The target is a DUF3456 domain-containing protein from Lymnaeoidea, possibly a single domain of it: MNCKVVIILFLVNFTVMHAQRKKDLNEEELAKLKEQTGIDPNEVSDDAIILSPPKLTEEDEGSKFMPEAYRCDACRSMSYLFVQKFTKAEVKKKGAKLSYVEILETVEELCHDEFKEIGVKNVLGHNRFSGPGLNTAQMSGMVDAGGVWKNRMQKLCEELVGEFEEDGIYAMWDDPEMSFEADLCSSYCRNQRRANTEL

The starting binder is a nanobody, numbered sequentially along its chain: QVQLVETGGGSVQAGDSLTLSCAASERLSNIDIIGWYRQVPGKEREPVAALFVATGATNYADSVEGRFTISRDNAKNTMYLRMSSLKPEDTAVYYCAALVQVAPNIAILYWGQGTQVTVSS

Backbone model:
Amino acid sequence: MNCKVVIILFLVNFTVMHAQRKKDLNEEELAKLKEQTGIDPNEVSDDAIILSPPKLTEEDEGSKFMPEAYRCDACRSMSYLFVQKFTKAEVKKKGAKLSYVEILETVEELCHDEFKEIGVKNVLGHNRFSGPGLNTAQMSGMVDAGGVWKNRMQKLCEELVGEFEEDGIYAMWDDPEMSFEADLCSSYCRNQRRANTEL
Amino acid sequence: QVQLVETGGGSVQAGDSLTLSCAASERLSNIDIIGWYRQVPGKEREPVAALFVATGATNYADSVEGRFTISRDNAKNTMYLRMSSLKPEDTAVYYCAALVQVAPNIAILYWGQGTQVTVSS
């Protein structure tokens, strides 16, 4: 059974790979694929998806902080991770509320997380933040997930803690009258919501 | 998740050789593609070399073909870039990279911290 569905072309010839699937490649392109990867195209599904790395901007690569274009989605992904961490912690306590110390430990654990698989993906010609809890995480693509994205997420987590404090974040999540993501991320998402509406 | 740590950078003279190493926190057999990129200040990061783990196939940027060799040591979870006949134009920060397919339609590209290579005339 041939389960290989990702073909990634390295180097300067990626521009010929606007095709999204193996079946869209002509014989010359298939021969180049075999030369570059060593993969026999006949052993790969015709529906195999071709992925290319996103083209990052200078700000994406150089900034110490989360670039403005991604702050909303980064916060939304962080809110999802908070939900996961708090839910897991309460399950371990059979549904009991966390003590203050347990809240601090849970939030500290998240703010020092490795934030794996978080980065930027090209979606429909635009660089989009990709991370857990976002619809972009489910879209086809290659995520550029470098150490800079980890550091930016850790700093964002620290910013949120600085604004709301650990127990404030827990109380916000625990309050059935609040929309956790929207309330946690309101200052980050105002401009992003306008952009998403226009698209 | 894959953590990558580059070593072996430094200053050398034109014509010298230098070998970069990159230690991975994951078995190389769990990585689909290992590779090297480089970046000159003010320019975009560019690919230098790649090795497709399942097939052993390699490919190189035109500017380094014949001078650079990517290799690996699976027992040490380490990849290498042997750079020979170095030119001042090879001066850059070199990054190792690892690509892991995590779903049929999703791959994650991980990066090391980078190591500086400086080639003097």

All structures and outcomes here were computed rather than measured, so every effect on binding is a prediction.

## Step 1: positions 107 and 110

The nanobody's CDR3 loop received A to N at position 107 and Y to I at position 110. A107 had formed backbone hydrogen bonds with G141 and V143 of a target strand, while Y110 had only brushed target E117 and A145.

The modelled interface deteriorated sharply, and the starting design was kept. The variant could not be placed reliably. Asparagine may have crowded the closely paired backbones, although losing the tyrosine could also have mattered.

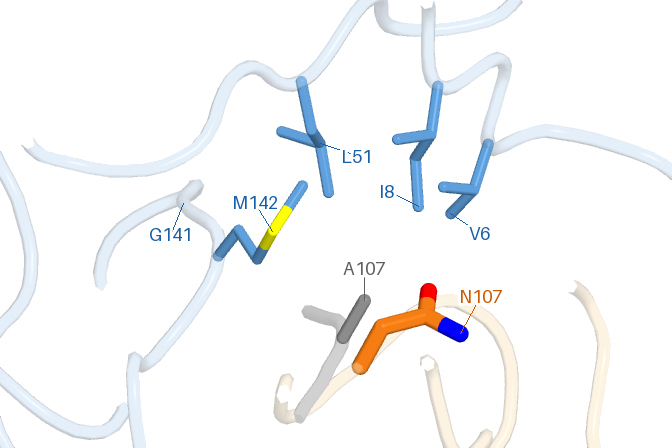
A to N at position 107, overlaid on the earlier pose near target V6, I8, L51, G141 and M142, with the old side chain gray, the new one orange and target residues blue. In every panel, a dashed line is a polar contact in that particular model; a bond that most other predictions lack is treated as absent in the text.

## Step 2: positions 52 and 108

The mutations were F to Y at position 52 in CDR2 and I to L at position 108 in CDR3. F52 had rested against Q36 and T37 of a target helix, and I108 against target E117 and V143.

The modelled interface improved, and both mutations were carried forward. Y52 still touched T37 and added a hydrogen bond to the backbone of target I8, while L108 kept its predecessor's partners. The added hydroxyl offered a plausible, though untested, explanation.

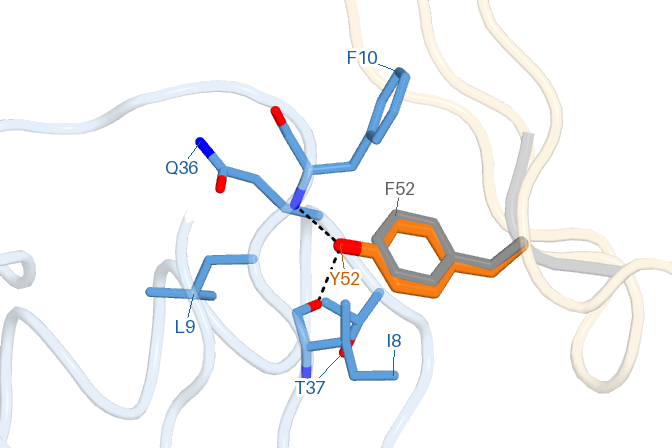
F to Y at position 52, with target I8, F10, Q36 and T37.

## Step 3: positions 99 and 109

CDR3 took L to I at position 99 and L to I at position 109. Both leucines had contacted target F10 and M142, and the backbone of L109 had bonded to target V143 and A145.

A large improvement in the modelled interface made this the best design so far. Both positions gave up F10 but held M142. I109 kept the backbone bonds and reached target P53 and D144, while nanobody R45 gained a salt bridge to target E61. Isoleucine favors extended backbones and may have suited the strand pairing, but neither mutation was tested alone.

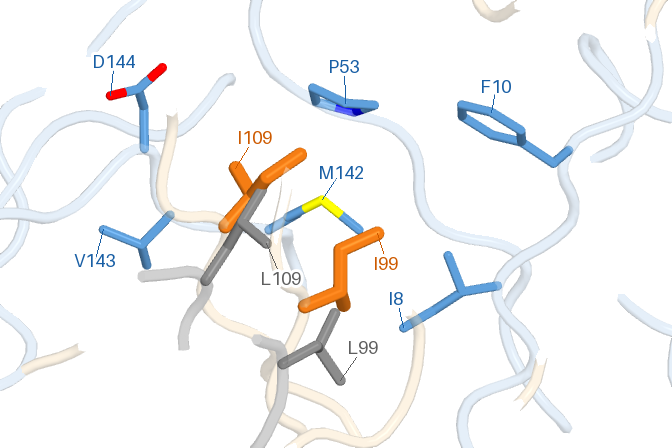
L to I at positions 99 and 109, with target F10, P53, M142 and D144.

## Step 4: positions 33 and 108

This step combined I to L at position 33 in CDR1 with L to F at position 108. I33 had lacked a consistent partner, whereas L108 had lain against target E117 and V143.

The modelled interface was essentially unchanged, so neither mutation was retained. L33 reached target F10 and F108 added target A145, but the R45 salt bridge disappeared. Position 108 apparently had room for a larger hydrophobic group.

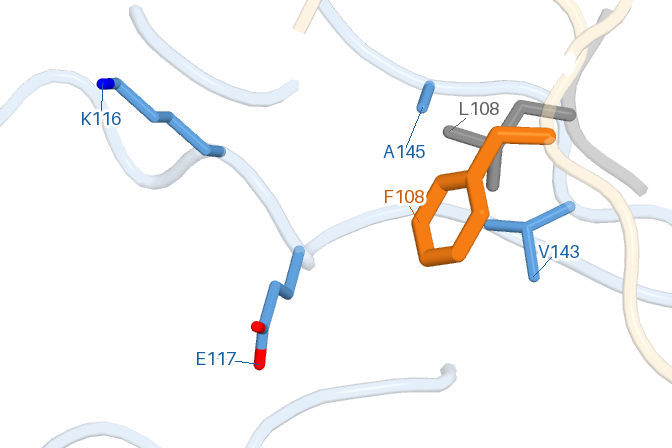
L to F at position 108, with target K116, E117, V143 and A145.

## Step 5: positions 59 and 108

N to L at position 59 in CDR2 accompanied L to N at position 108. N59 had touched target L11 and Q36, and L108 had covered target E117 and V143.

The modelled interface deteriorated severely, and both mutations were dropped. No dependable binding arrangement emerged. A polar amide was probably a poor cover for V143, though the mutation at 59 may have contributed.

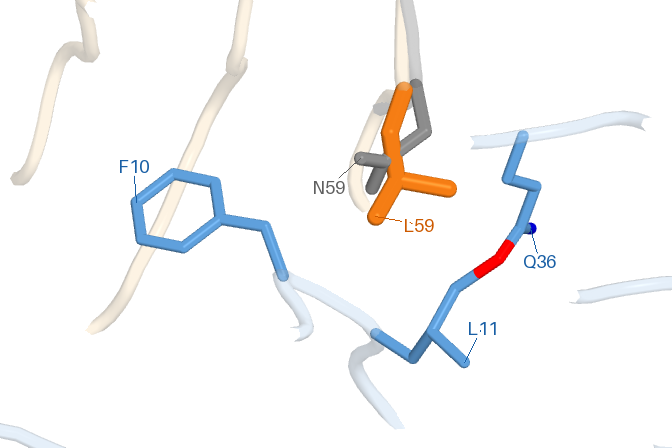
N to L at position 59, overlaid on the earlier pose near target F10, L11 and Q36.

## Step 6: positions 52 and 110

The mutations were Y to S at position 52 and Y to S at position 110. In the best design so far, Y52 had leaned on target T37, and Y110 on target A145 and G146.

The pair was discarded after a large deterioration in the modelled interface. Neither serine held a lasting contact, the nanobody moved, and its T55 and A57 lost their hold on target T37 and G38. Serine's hydroxyl apparently could not replace the broad surface of a ring at one or both sites.

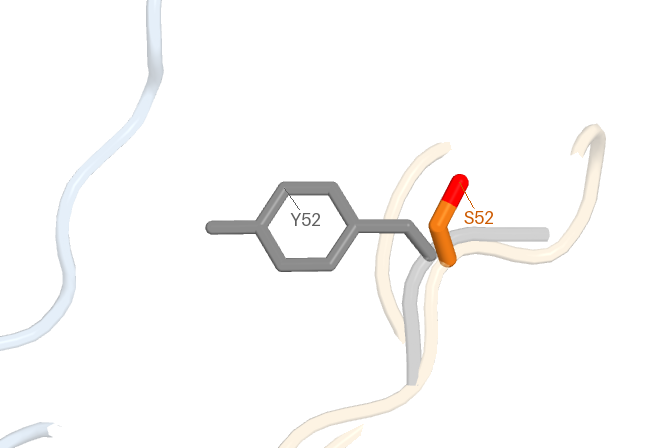
Y to S at position 52, with the old binder overlaid on the new pose and no target residue near enough to draw.

## Step 7: positions 106 and 109

CDR3 received I to Y at position 106 and I to V at position 109. I106 had grazed several target residues, including K121, Q138 and V143. I109 had fitted against target P53, M142 and D144.

The modelled interface deteriorated greatly, and the variant was set aside. Y106 pressed against K121 and V143, V109 lost P53, and nanobody N105 lost a hydrogen bond to the Q138 backbone. The bulky ring may have displaced the neighboring loop residues, while the shorter valine offered less surface.

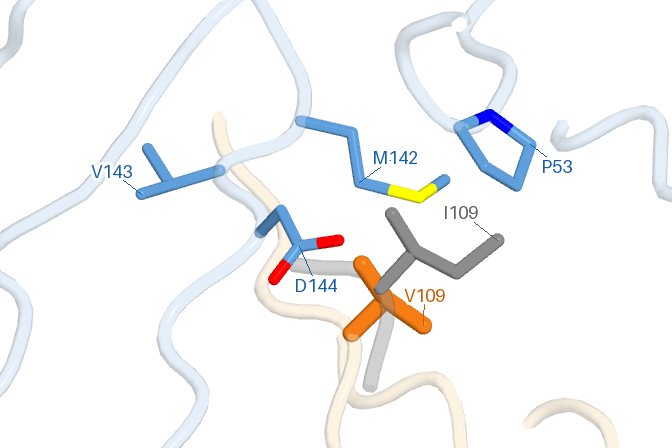
I to V at position 109, with target P53, M142, V143 and D144.

## Step 8: positions 99 and 104

I to V at position 99 was paired with P to R at position 104, also in CDR3. I99 had contacted target M142, and P104 had skimmed target C3 and V5.

The modelled interface held about level, and the mutations were not adopted. V99 touched both M142 and target I8, while R104 remained peripheral. A smaller branched hydrophobic residue seemed adequate at 99.

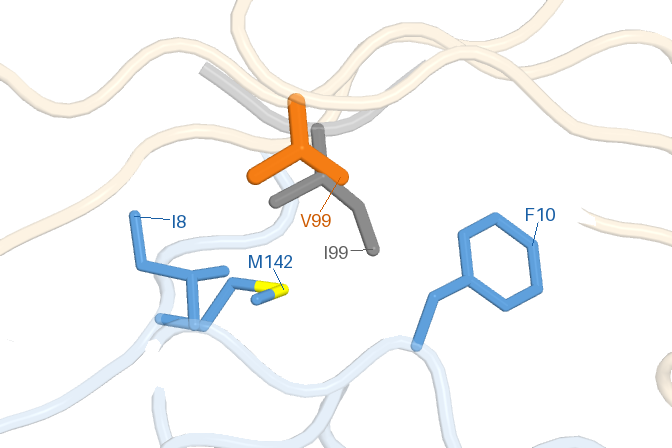
I to V at position 99, with target I8, F10 and M142.

## Step 9: positions 99 and 110

This step made I to L at position 99 and Y to N at position 110. I99 had sat against target M142, and Y110 against target A145 and G146.

Here the modelled interface deteriorated markedly, leaving the best design so far in place. L99 kept M142 and reached target L9, and N110 hydrogen-bonded to the A145 backbone, but nanobody T55 and A57 again lost their contacts. Every replacement of Y110 had accompanied a large decline, suggesting that its ring mattered, although a second mutation was always present.

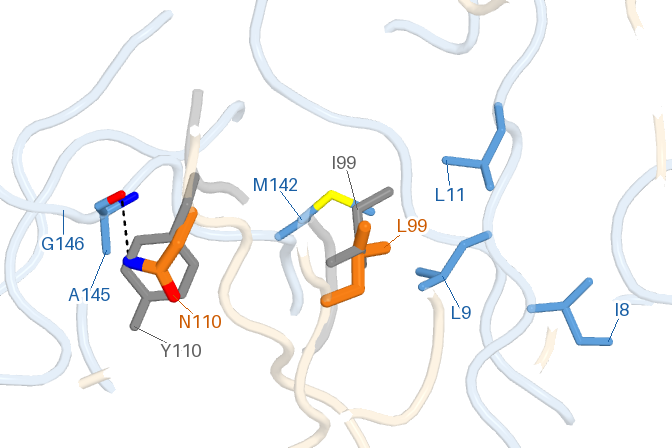
I to L at position 99 and Y to N at position 110, with target L9, M142, A145 and G146.

## Step 10: positions 104 and 109

The mutations were P to L at position 104 and I to L at position 109. P104 had lightly touched target C3 and V5, while I109 had met target P53, M142 and D144.

Little changed overall in the modelled interface, and neither mutation was kept. L104 settled against V5. L109 retained M142 and its backbone bonds but lost P53 and D144. New hydrogen bonds from nanobody Y52 and Y60 may have compensated, or isoleucine may simply have been dispensable at 109.

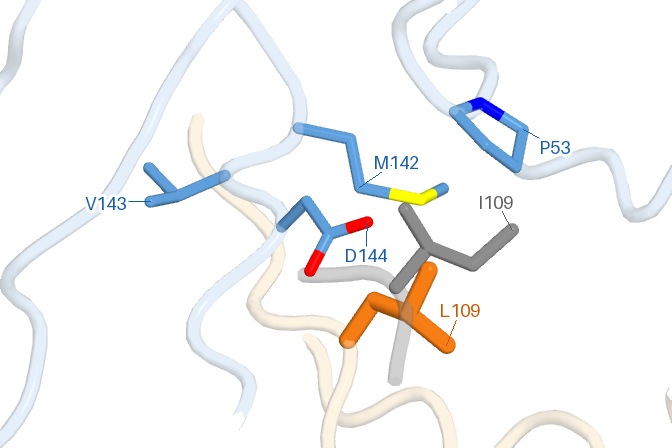
I to L at position 109, with target P53, M142, V143 and D144.

## Step 11: positions 106 and 109

I to Q at position 106 came with I to S at position 109. I106 had sat loosely near target K121 and A137, and I109 had touched target P53, M142 and D144.

The modelled interface deteriorated, so both isoleucines stayed. Q106 hydrogen-bonded to K121 and the A137 backbone, and S109 to the backbone of target V143. However, position 109 lost P53 and D144, and nanobody N105 lost its bond to target Q138. The new hydrogen bonds probably failed to repay the lost packing and the cost of stripping water from polar groups.

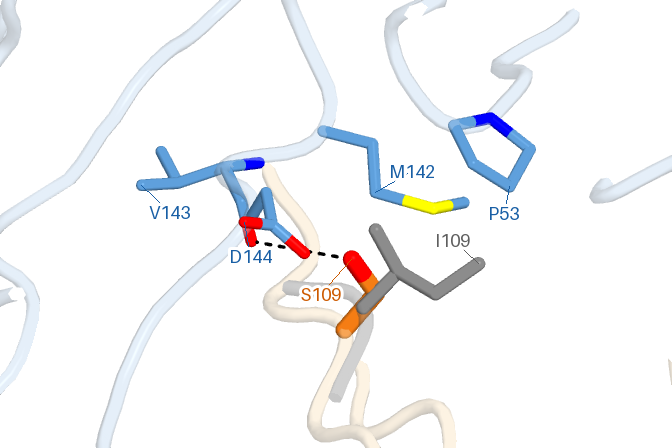
I to S at position 109, with target P53, M142, V143 and D144.

## Step 12: positions 50 and 108

A to L at position 50 in CDR2 was combined with L to D at position 108. A50 had touched target F10, and L108 had rested on target E117 and V143.

The modelled interface deteriorated steeply, and the pair was rejected. With no trustworthy placement, the cause could only be inferred. Aspartate would have put a negative charge beside E117 and removed hydrophobic cover from V143, while the effect of L50 remained unknown.

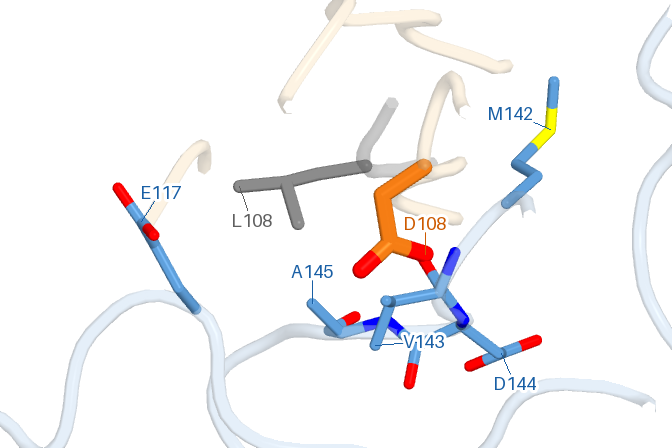
L to D at position 108, overlaid on the earlier pose near target E117, V143 and A145.

## Step 13: positions 103 and 107

CDR3 took A to V at position 103 and A to H at position 107. A103 had made no regular contact. A107 had paired with the backbone of target G141 and V143 and touched target M142.

Neither mutation was retained, because the modelled interface deteriorated heavily. The complex had no convincing arrangement. Like asparagine earlier, histidine may have been too large for position 107, though V103 could also have disturbed the loop.

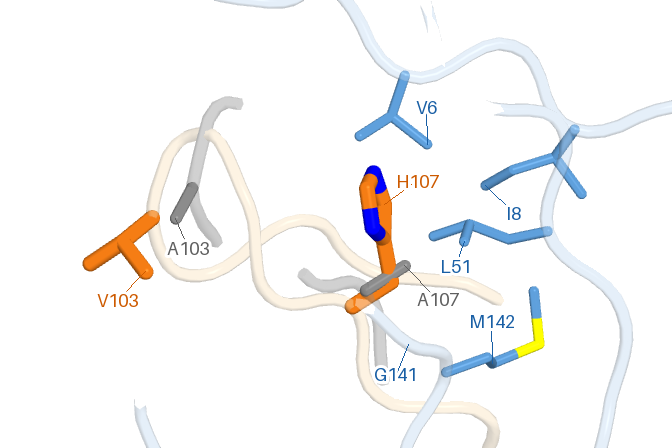
A to H at position 107 and A to V at position 103, overlaid on the earlier pose near target V6, I8, G141 and M142.

## Step 14: positions 50 and 101

The mutations were A to W at position 50 and Q to M at position 101 in CDR3. A50 had contacted target F10, while Q101 had only grazed target V6.

The modelled interface improved, giving a new best design so far. W50 lay against target T37 and I39, and M101 against V6. The nanobody repositioned, and Y52 and T55 released their contacts around T37. Its framework gained a backbone bond from Y60 to target G38 and a salt bridge from D62 to target K34. Added hydrophobic surface at either mutated site may have favored this arrangement.

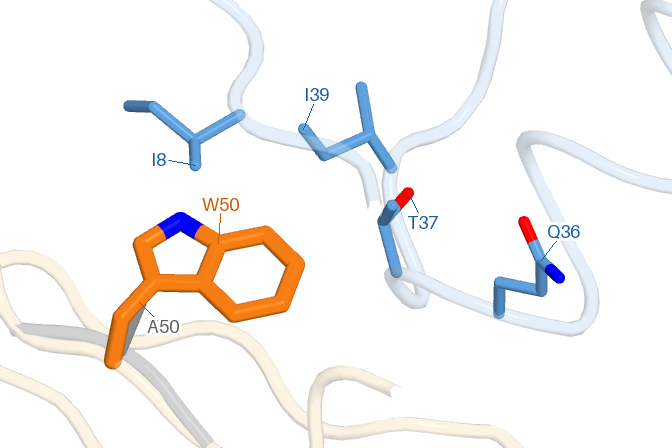
A to W at position 50, with the old binder overlaid on the new pose near target I8, Q36, T37 and I39.

## Step 15: positions 106 and 107

I to L at position 106 was paired with A to S at position 107. I106 had by now nestled against target Q138 and M139, and the A107 side chain against target M142.

Both mutations were dropped as the modelled interface deteriorated. L106 made only glancing contacts, and S107 preserved the backbone bonds but lost M142. Even these small changes in shape and polarity seemed to loosen the fit.

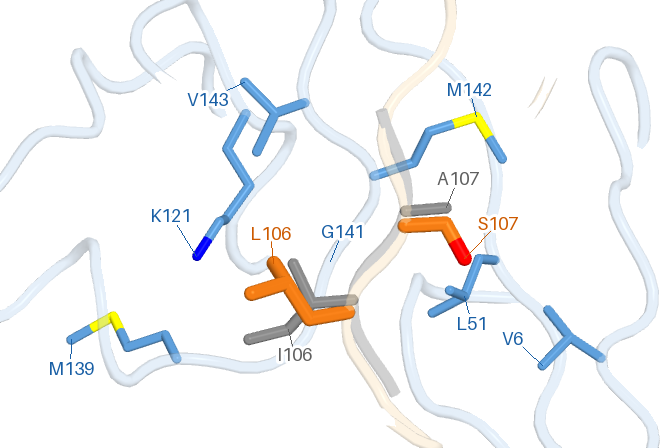
I to L at position 106 and A to S at position 107, with target M139, G141, M142 and V143.

## Step 16: positions 52 and 108

Y to F at position 52 accompanied L to G at position 108. Y52 had been in faint contact with target V6 and I39, whereas L108 had covered target E117, V143 and A145.

The modelled interface deteriorated drastically, and the variant was not kept. It had no reliable position on the target. Since phenylalanine had been tolerated at the start, glycine was the likelier cause, removing a hydrophobic side chain and making the paired backbone more flexible.

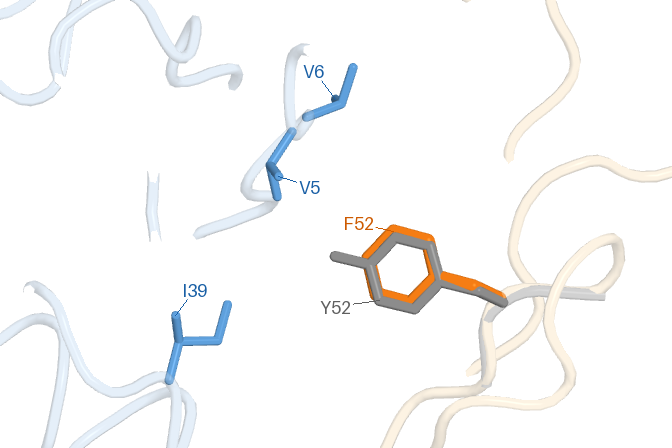
Y to F at position 52, overlaid on the earlier pose near target V5, V6 and I39.

## What the predictions favor

The best design overall came from step 14 and carried W50, Y52, I99, M101, L108 and I109. Its modelled interface was greatly improved over the start and was predicted with confidence.

Final sequence: QVQLVETGGGSVQAGDSLTLSCAASERLSNIDIIGWYRQVPGKEREPVAWLYVATGATNYADSVEGRFTISRDNAKNTMYLRMSSLKPEDTAVYYCAAIVMVAPNIALIYWGQGTQVTVSS

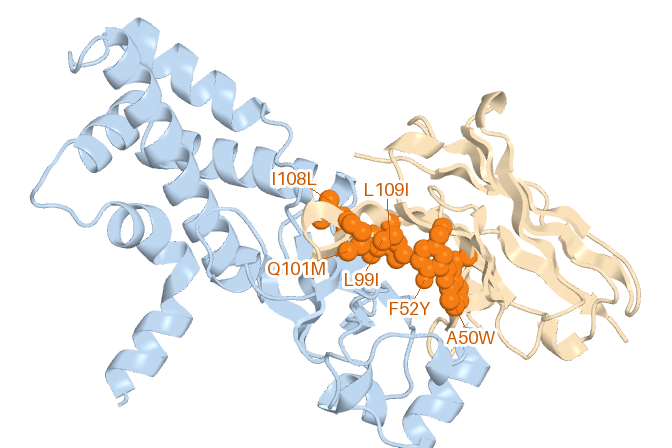
The final complex, with the target pale blue, the binder pale orange and side chains that differ from the start as orange spheres.

The predictions favored a CDR3 whose backbone, at positions 105, 107 and 109, paired with target G141, V143 and A145. Along this stretch they preferred isoleucine at 106, a small alanine at 107, a substantial hydrophobic residue at 108 and tyrosine at 110. Target M142 was best met by aliphatic residues, such as isoleucine or valine at 99 and isoleucine or leucine at 109.

Beyond that strand, the favored design placed W50 against target T37 and I39, and M101 against target V6. Framework E44, R45 and D62 formed salt bridges with target K55, E61 and K34, respectively.

Because mutations came in pairs, these preferences remained inferences. The predictions argued against larger or polar residues at 107, against polar, acidic or absent side chains at 108, against removing the ring at 110, and against trading hydrophobic fit along CDR3 for extra hydrogen bonds.